# Antibody Fv variants against a Peregrinibacteria plasmid stabilization protein

The target was a plasmid stabilization protein from unclassified Candidatus Peregrinibacteria, possibly a single domain of it. The site spanned a helical stretch from K21 to D29, the loop from P31 to R35, and strand residues including V61, R65, I67 and I69.

Target: MTDKIQKFFDSQDEKTKARLKKKLEDVEDNPFYGRNIKRMAGYGKNVYRLRVGDIRIIYLVNSNRSIEILDVDYRGNIY

Starting Fv: VH: QVQLVESGPEMRKPGESLKISCKTSGYSPTIEKIAWVRQLPGKGLQWMGIIYPDLGDTRYHPSVQGHVTMSTDSSLTTAYLQWSSLKASDTGIYYCARRGSFFSPNGDRYSWGQGTLVTVSS VL: DIQLTQSPDSLAVSLGERATINCKSSQSENEDYPGSQVSAWYQHKSGQPPKLLFFWGSFRASGVSDRFSGSGSGTDFTLTIDNLQAEDVALYYCQHRYKRPANFGQGTKLEIK

Predicted complex (target, then binder):
């Protein structure tokens, strides 16, 4: 997790952090499909976006069965 | 690396209370989650619920909702499963389990306790 | 709630041959998970805790032999064990994990013929 991403998460209030953690648990249960998950065609193989209110999280499902967060920001800033 | 050690076997009569434990070593359940899974005689594995200590959230299977309570200690190294009034139908083996985070390379590993035998008979 | 039904309830397979275990979910209303490989598979041997074999349908867990394969789509999931060995004698369970309760199938007993 990059320094930018860690700083973004750390800057959120406790209620938002809890919501983010809960939604990231849903990704761990199924990283490929869900109400708030969209495949990011054109960004490379196995790249997805998770939506949490106004927050967008871009992640990659690696071949080694890990999930890597590539970027996080508010929807107006991330596209 | 992560070990889950459950409390020893228990024998009780219907109507008695019971609290069994699942202790993590080298790992805090506050930054993780603990699921409880039981095996009743002739029934196979049944998911009972999950506790997320750091989220303050607990989710129960409907068949045990209101009958059991999941909790953790104040140091958040031990998870508990608790009955205020046991039934004979609670007889079975109770496992605690945790998955590693998929945001690290150990997410596909489950750590399981050894199981706690609970026998409830008159 | 999503219920899982395994078939068969038990099977006996000769050493070196292929065992196939099926799992079907009752899901017809889950629009949030449109037919993905969202199942886990477990091996449960007497006297031991369950062992994860597959997650996300077809992703093999660390330390699981390549003789095991998991596949499936929609509501139908399959565990296949090639070149069956004596140590594969166990109970096998499927589980869905994308909704709560995260129910298991009823289990399949695998024996050597």
């Amino acid at each position: 997790m990059t320094d930018k991403i860690q700083k973004f998460f750390d800057s959120q209030d406790e209620k938002t952090k809890a919501r983010l953690k809960k939604k990231l648990e849903d990704v761990e249960d199924n990283p490929f499909y869900g109400r708030n998950i969209k495949r990011m065609a054109g960004y490379g193989k196995n790249v997805y976006r998770l939506r949490v209110g106004d927050i967008r999280i871009i992640y990659l499902v690696n071949s080694n069965r890990s999930i890597e967060i590539l970027d996080v920001d508010y929807r107006g800033n991330i596209y | 690396q992560v070990q889950l050690v459950e409390s020893g076997p228990e024998m009780r009569k219907p109507g008695e209370s019971l609290k069994i434990s699942c202790k993590t070593s080298g790992y805090s359940p506050t930054i993780e989650k603990i699921a409880w899974v039981r095996q009743l005689p002739g029934k196979g594995l049944q998911w009972m619920g999950i506790i997320y200590p750091d989220l303050g959230d607990t989710r129960y299977h409907p068949s045990v909702q209101g009958h059991v309570t999941m909790s953790t200690d104040s140091s958040l190294t031990t998870a508990y499963l608790q009955w205020s009034s046991l039934k004979a139908s609670d007889t079975g083996i109770y496992y605690c389990a945790r998955r590693g985070s998929f945001f690290s390379p150990n997410g596909d590993r489950y750590s399981w306790g050894q199981g706690t035998l609970v026998t409830v008979s008159s | 709630d999503i219920q899982l039904t395994q078939s068969p309830d038990s099977l006996a397979v000769s050493l070196g041959e292929r065992a196939t275990i099926n799992c079907k979910s009752s899901q017809s209303e889950n629009e949030d998970y449109p037919g993905s490989q969202v199942s886990a598979w477990y091996q449960h041997k007497s006297g031991q805790p369950p062992k994860l074999l597959f997650f996300w349908g077809s992703f093999r867990a660390s330390g699981v032999s390549d003789r095991f394969s998991g596949s499936g789509s929609g509501t139908d999931f399959t565990l296949t064990i090639d070149n069956l060995q004596a140590e594969d004698v166990a109970l096998y369970y499927c589980q869905h994990r994308y909704k709560r309760p995260a129910n298991f199938g009823q289990g399949t007993k695998l024996e050597i013929k």

HC and LC denote the binder's heavy and light chains, each numbered sequentially. All structures and binding outcomes here were predicted by computer, not measured.

## 1. HC L55I

HC L55, in CDR-H2, rested against target A18, K21 and K22. Predicted affinity with isoleucine improved over the starting design, making this variant the current lead. The same target residues were contacted, so the branched side chain may simply have fitted them better.

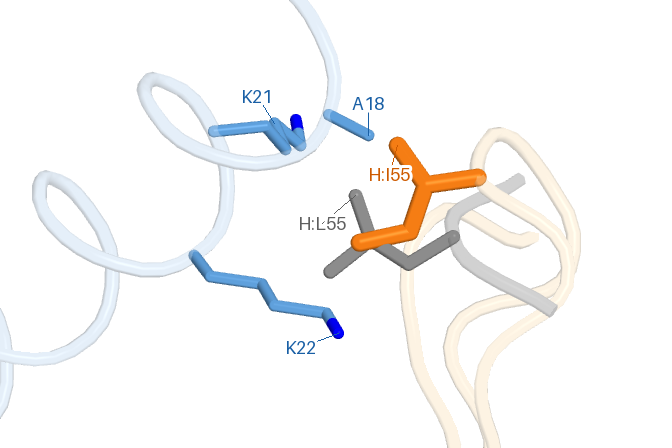
HC L55I beside target A18, K21 and K22, with the old side chain gray, the new one orange and target residues blue. The close-ups each come from a single predicted structure, whose polar contacts are dashed; the description keeps to bonds found in a majority of the models.

## 2. HC D54S

Neighboring HC D54 formed a salt bridge with target K21. When it came to serine, predicted binding got far worse, and no reliable complex emerged. A short, neutral side chain cannot supply that charge pairing, which probably explained the loss.

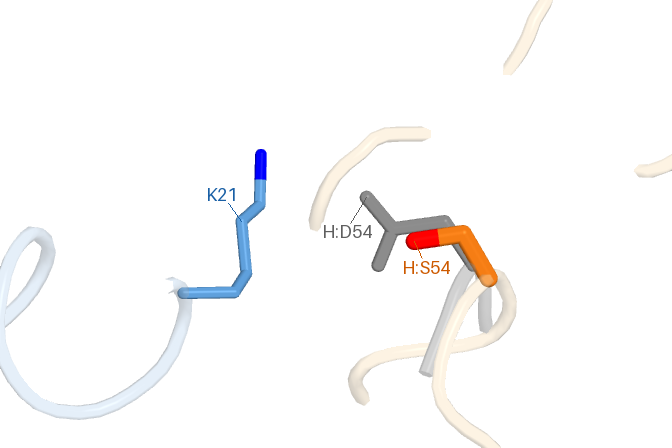
HC D54S near target K21, overlaid on the earlier pose.

## 3. HC D54Y and F102R

HC D54 paired with target K21, while HC F102 in CDR-H3 lay against target E28 and I67 and hydrogen-bonded to both through its backbone. According to the prediction, this variant bound far worse than the current lead. Its placement was uncertain, and losing either the acid or the aromatic ring could have been responsible.

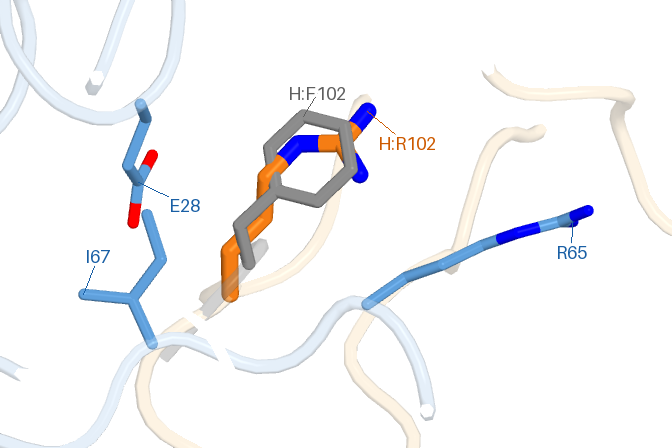
HC F102R with target E28, R65 and I67.

## 4. LC P34N

LC P34, in CDR-L1, had no persistent contact with the target. In simulations, the variant bound about as favorably as the current lead and was not kept. Asparagine reached target Y33, but the added contact brought no evident benefit.

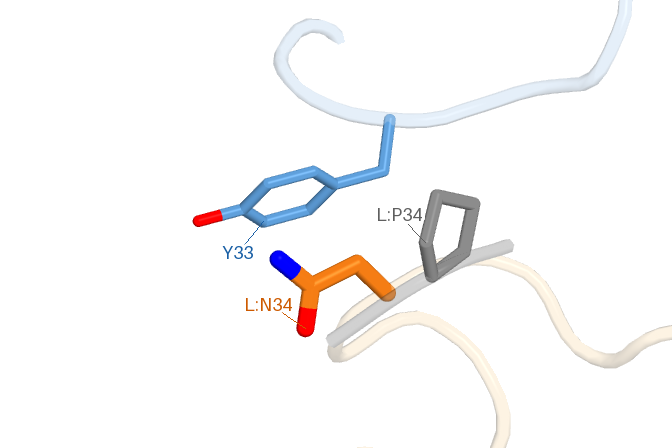
LC P34N beside target Y33.

## 5. LC N30D, Q37L, F59Y and R97L

LC N30 and Q37 made no lasting target contacts. LC F59 in CDR-L2 sat against target F32 and R65, and LC R97 in CDR-L3 against target D29. With these mutations, affinity was expected to increase, and all four entered the current lead.

Tyrosine and leucine kept their predecessors' partners, LC D30 and L37 stayed unengaged, and HC K33 lost its salt bridge to target E28. The contacts did not explain the gain, and no single mutation could be credited.

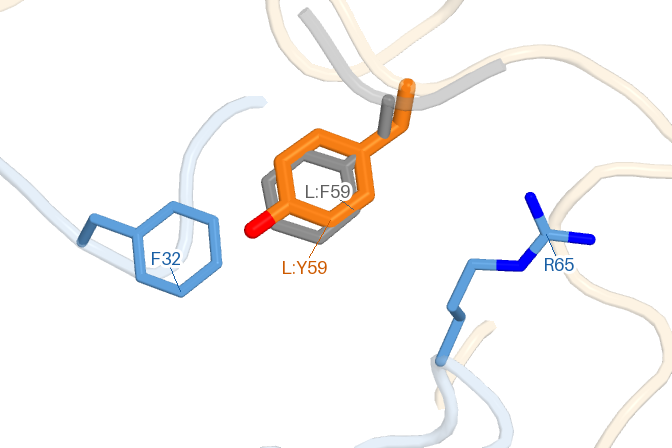
LC F59Y against target F32 and R65.

## 6. HC S101N

HC S101, in CDR-H3, hydrogen-bonded to target E28. Predicted affinity with asparagine fell far below that of the current lead. The new residue only grazed E28, and despite contacts gained elsewhere, HC R99 lost its salt bridge to target E25 and HC I55 left target K21. The larger amide may have crowded a spot suited to a small side chain.

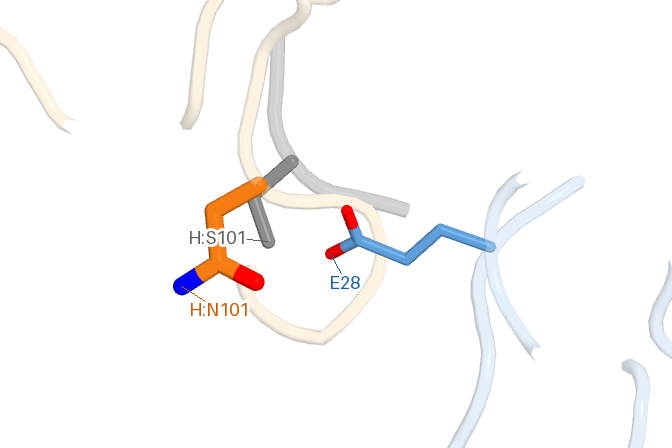
HC S101N near target E28.

## 7. LC W56L

LC W56, in CDR-L2, covered target P31, F32, V61, R65 and I67 and hydrogen-bonded to the backbone of target E28. As for leucine, modelled binding got far worse, with no dependable pose. Leucine has neither the indole's broad face nor its hydrogen-bond donor, and this largely hydrophobic patch probably favored both.

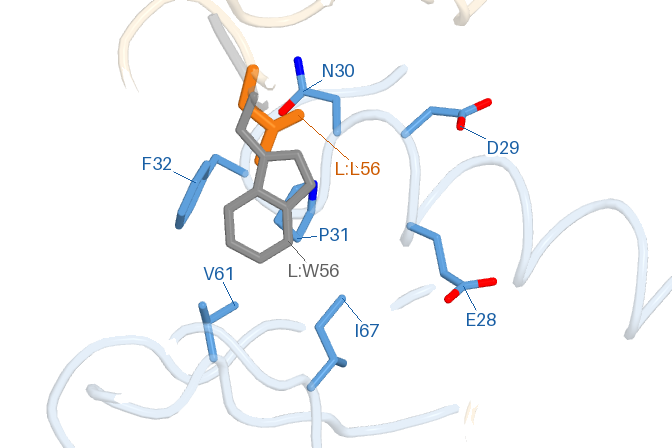
LC W56L overlaid on the earlier pose, with target E28, P31, F32, V61 and I67 among the residues drawn.

## 8. HC T30S and F102Y, LC G35P and L37S

HC F102 engaged target E28 and I67, LC G35 brushed target Y33, and HC T30 and LC L37 had no stable partners. The prediction had this variant binding worse than the current lead.

Tyrosine preserved the packing and backbone bonds of HC F102. LC S37 reached target Y33, while LC P35 did not. HC D54 lost its salt bridge to target K21 and lay near the like-charged target E25, a plausible cost that could not be traced to one mutation.

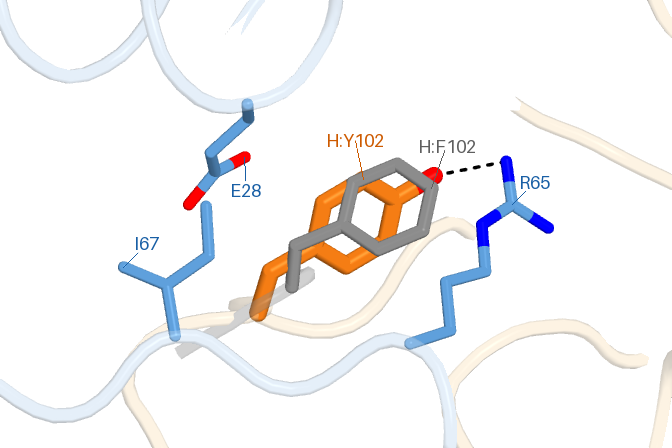
HC F102Y with target E28, R65 and I67.

## 9. LC Y59E

LC Y59 lay against target F32 and R65. In simulations, the glutamate variant bound far less favorably than the current lead and had no well-defined pose. An acid might seem a natural partner for arginine, but phenylalanine and tyrosine had both been accommodated here, suggesting that ring packing mattered more.

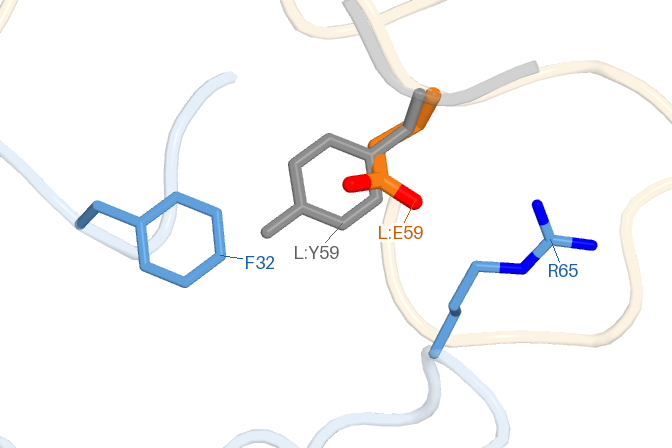
LC Y59E near target F32 and R65, overlaid on the earlier pose.

## 10. HC K33I, D54N and D108P, LC S36R

HC K33, D54 and D108 formed salt bridges with target E25, K21 and R65, respectively, and LC S36 skimmed target N30. Given these mutations, affinity was expected to decrease.

HC I33 and N54 made no consistent contacts, HC P108 rested on target R65, and LC R36 met target Y33. The new packing apparently did not repay the lost charge pairs, although the complex still formed in the model without HC D54.

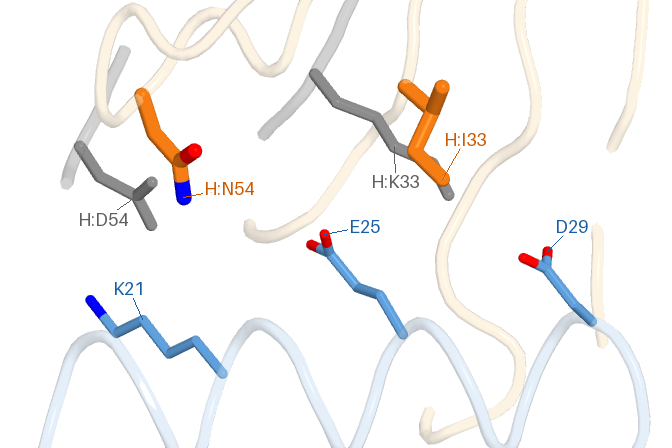
HC K33I and D54N with target K21, E25 and D29.

## 11. HC F102E

HC F102 held its ring and backbone against target E28 and I67. Predicted affinity with glutamate dropped far below that of the current lead. The backbone hydrogen bonds vanished, leaving only slight contact with E28, and HC K33 lost target E25. Repulsion from E28 and the missing ring probably displaced the loop, so even backbone bonds seemed to depend on the side chain.

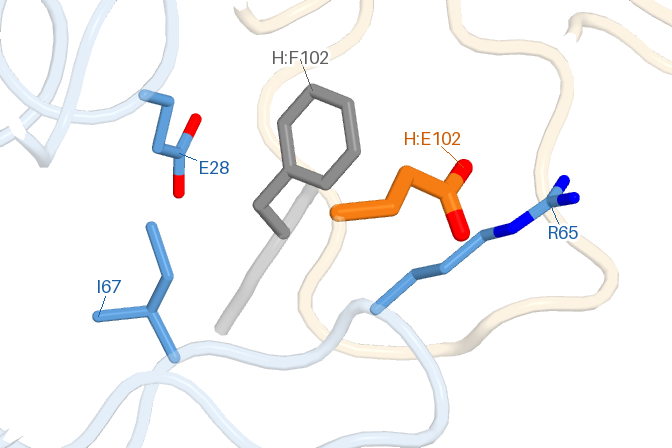
HC F102E with target E28, R65 and I67.

## 12. HC S101W and S104R, LC Y33L and Y59H

HC S101 bonded to target E28, and HC S104 grazed target S66. LC Y33 lay along target N30, Y33 and G34, hydrogen-bonding to the target Y33 backbone, while LC Y59 met target F32 and R65. For this combination, predicted binding got far worse, and no convincing pose was found. Bulk at HC 101 may have hurt, as with asparagine, but both tyrosines were lost too.

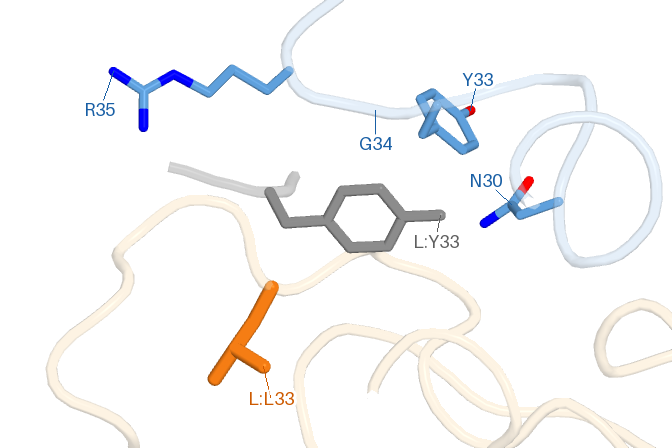
LC Y33L overlaid on the earlier pose, beside target N30, Y33, G34 and R35.

## 13. HC R59K, F102E and F103W, LC D32L

HC R59 sat near the like-charged target K22, and HC F102 engaged target E28 and I67. HC F103 nestled among target L24, E28, I67 and I69, and LC D32 paired with target R35. According to the prediction, the variant bound far worse than the current lead.

HC E102 and W103 both lost hold of the target, HC K59 remained near K22, and LC L32 touched R35 without a salt bridge. HC F102E had been very costly alone, so little could be inferred about the others.

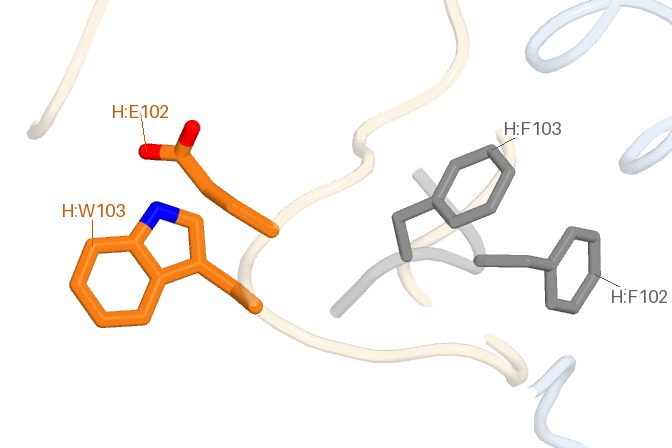
HC F102E and F103W, with the old binder overlaid on the new pose and no target residue close enough to draw.

## 14. HC E32W and K33H

In CDR-H1, HC E32 lay near the like-charged target E25, with which HC K33 formed a salt bridge. In simulations, this variant bound far less favorably than the current lead and could not be placed reliably. Any relief from repulsion was perhaps outweighed by tryptophan's bulk or by exchanging lysine for a mostly neutral histidine.

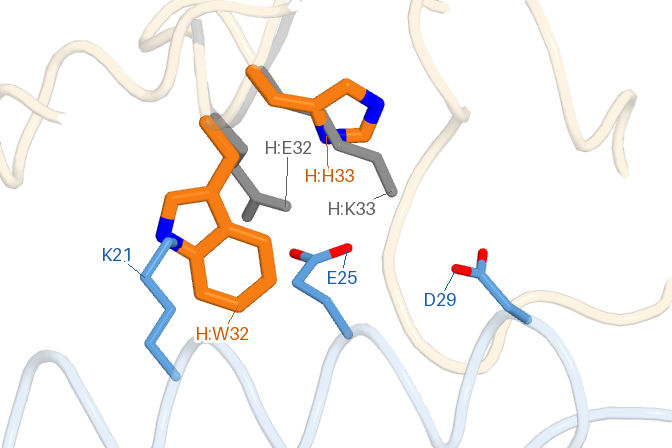
HC E32W and K33H overlaid on the earlier pose, with target K21, E25 and D29.

## 15. HC R99Y, F102V and F103G, LC F55I

HC R99 formed salt bridges with target E25, E28 and D29. HC F102 and F103 covered the surface around target E28 and I67, and framework residue LC F55 leaned on target R65. With all four replaced, affinity was expected to decrease sharply. No credible pose remained, probably because so much charge pairing and aromatic packing went at once.

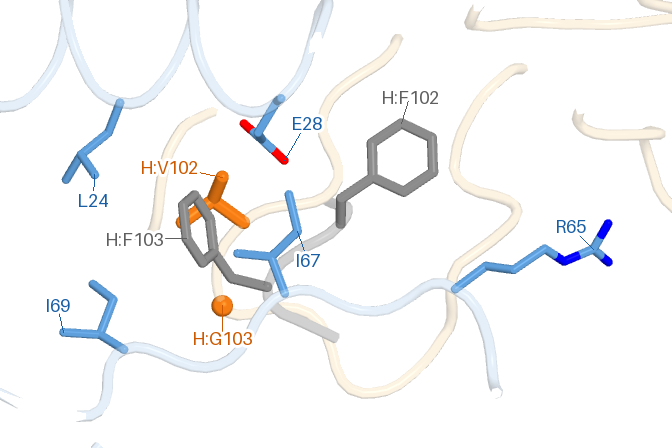
HC F102V and F103G overlaid on the earlier pose, with target L24, E28, R65, I67 and I69.

## 16. HC F103Y and LC F55R

HC F103 contacted target L24, E28, I67 and I69, and LC F55 contacted target R65. Predicted affinity for this pair was far below that of the current lead, with no settled pose. A hydroxyl among hydrophobic residues and an arginine facing another arginine were both plausible causes, but neither was tested alone.

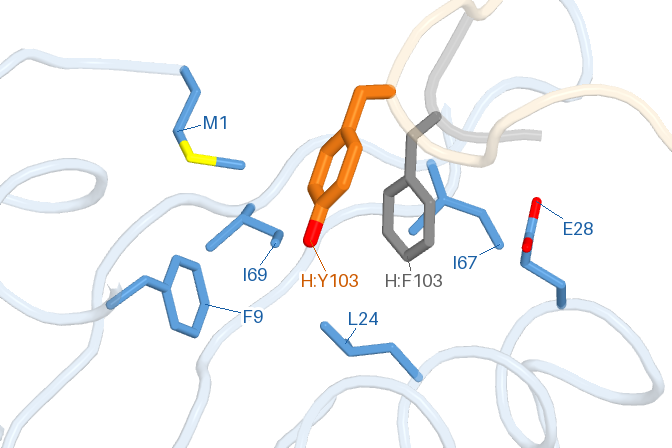
HC F103Y overlaid on the earlier pose, with target M1, F9, L24, E28, I67 and I69.

## 17. HC P53I and G107P

Neither HC P53 in CDR-H2 nor HC G107 in CDR-H3 had a regular target contact. When it came to this pair, predicted binding got better, and the variant became the current lead.

Neither new residue engaged the target. HC K33 switched its salt bridge from target E25 to E28, and HC R99 also let go of E25. Altered loop shape or stiffness may have helped, but the contacts gave no clear explanation.

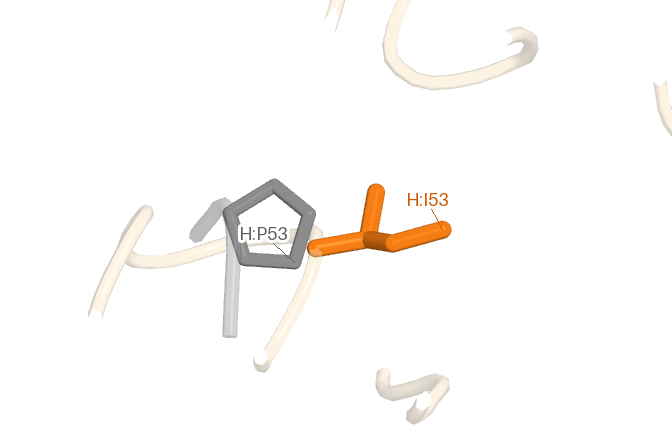
HC P53I and G107P, with the old binder overlaid on the new pose and no target residue close enough to draw.

## The resulting design and what the target favored

Variant 17 was the best overall, carrying HC P53I, L55I and G107P with LC N30D, Q37L, F59Y and R97L. It was predicted to bind far better than the starting design, with moderate confidence in the modelled interface.

Final Fv: VH: QVQLVESGPEMRKPGESLKISCKTSGYSPTIEKIAWVRQLPGKGLQWMGIIYIDIGDTRYHPSVQGHVTMSTDSSLTTAYLQWSSLKASDTGIYYCARRGSFFSPNPDRYSWGQGTLVTVSS VL: DIQLTQSPDSLAVSLGERATINCKSSQSEDEDYPGSLVSAWYQHKSGQPPKLLFFWGSYRASGVSDRFSGSGSGTDFTLTIDNLQAEDVALYYCQHLYKRPANFGQGTKLEIK

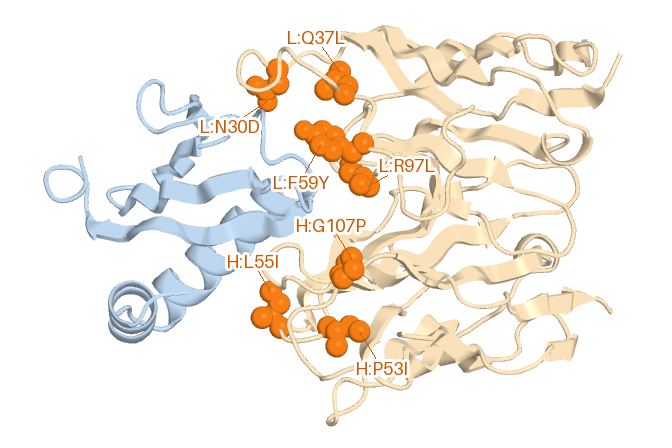
The final complex, with the target pale blue, the binder pale orange and side chains changed from the start as orange spheres.

The predictions favored an aromatic core: HC F102 and F103 around target L24, E28, I67 and I69, with LC W56 and Y59 over target F32 and R65. Single mutations supported HC F102, LC W56 and LC Y59, whereas HC F103 was only changed in combination.

Around that core, the favored designs set complementary charges. HC K33, HC R99 and LC R100 faced the acidic E25, E28 and D29 stretch of the target, while HC D54 met target K21 and LC D32 met target R35. Isoleucine was preferred to leucine at HC 55, and serine to asparagine at HC 101.

The predictions argued against acids at HC 102 or LC 59, a smaller aliphatic residue at LC 56, and removing the charge at HC 54. Gains came from conservative or peripheral mutations that left the aromatic core in place.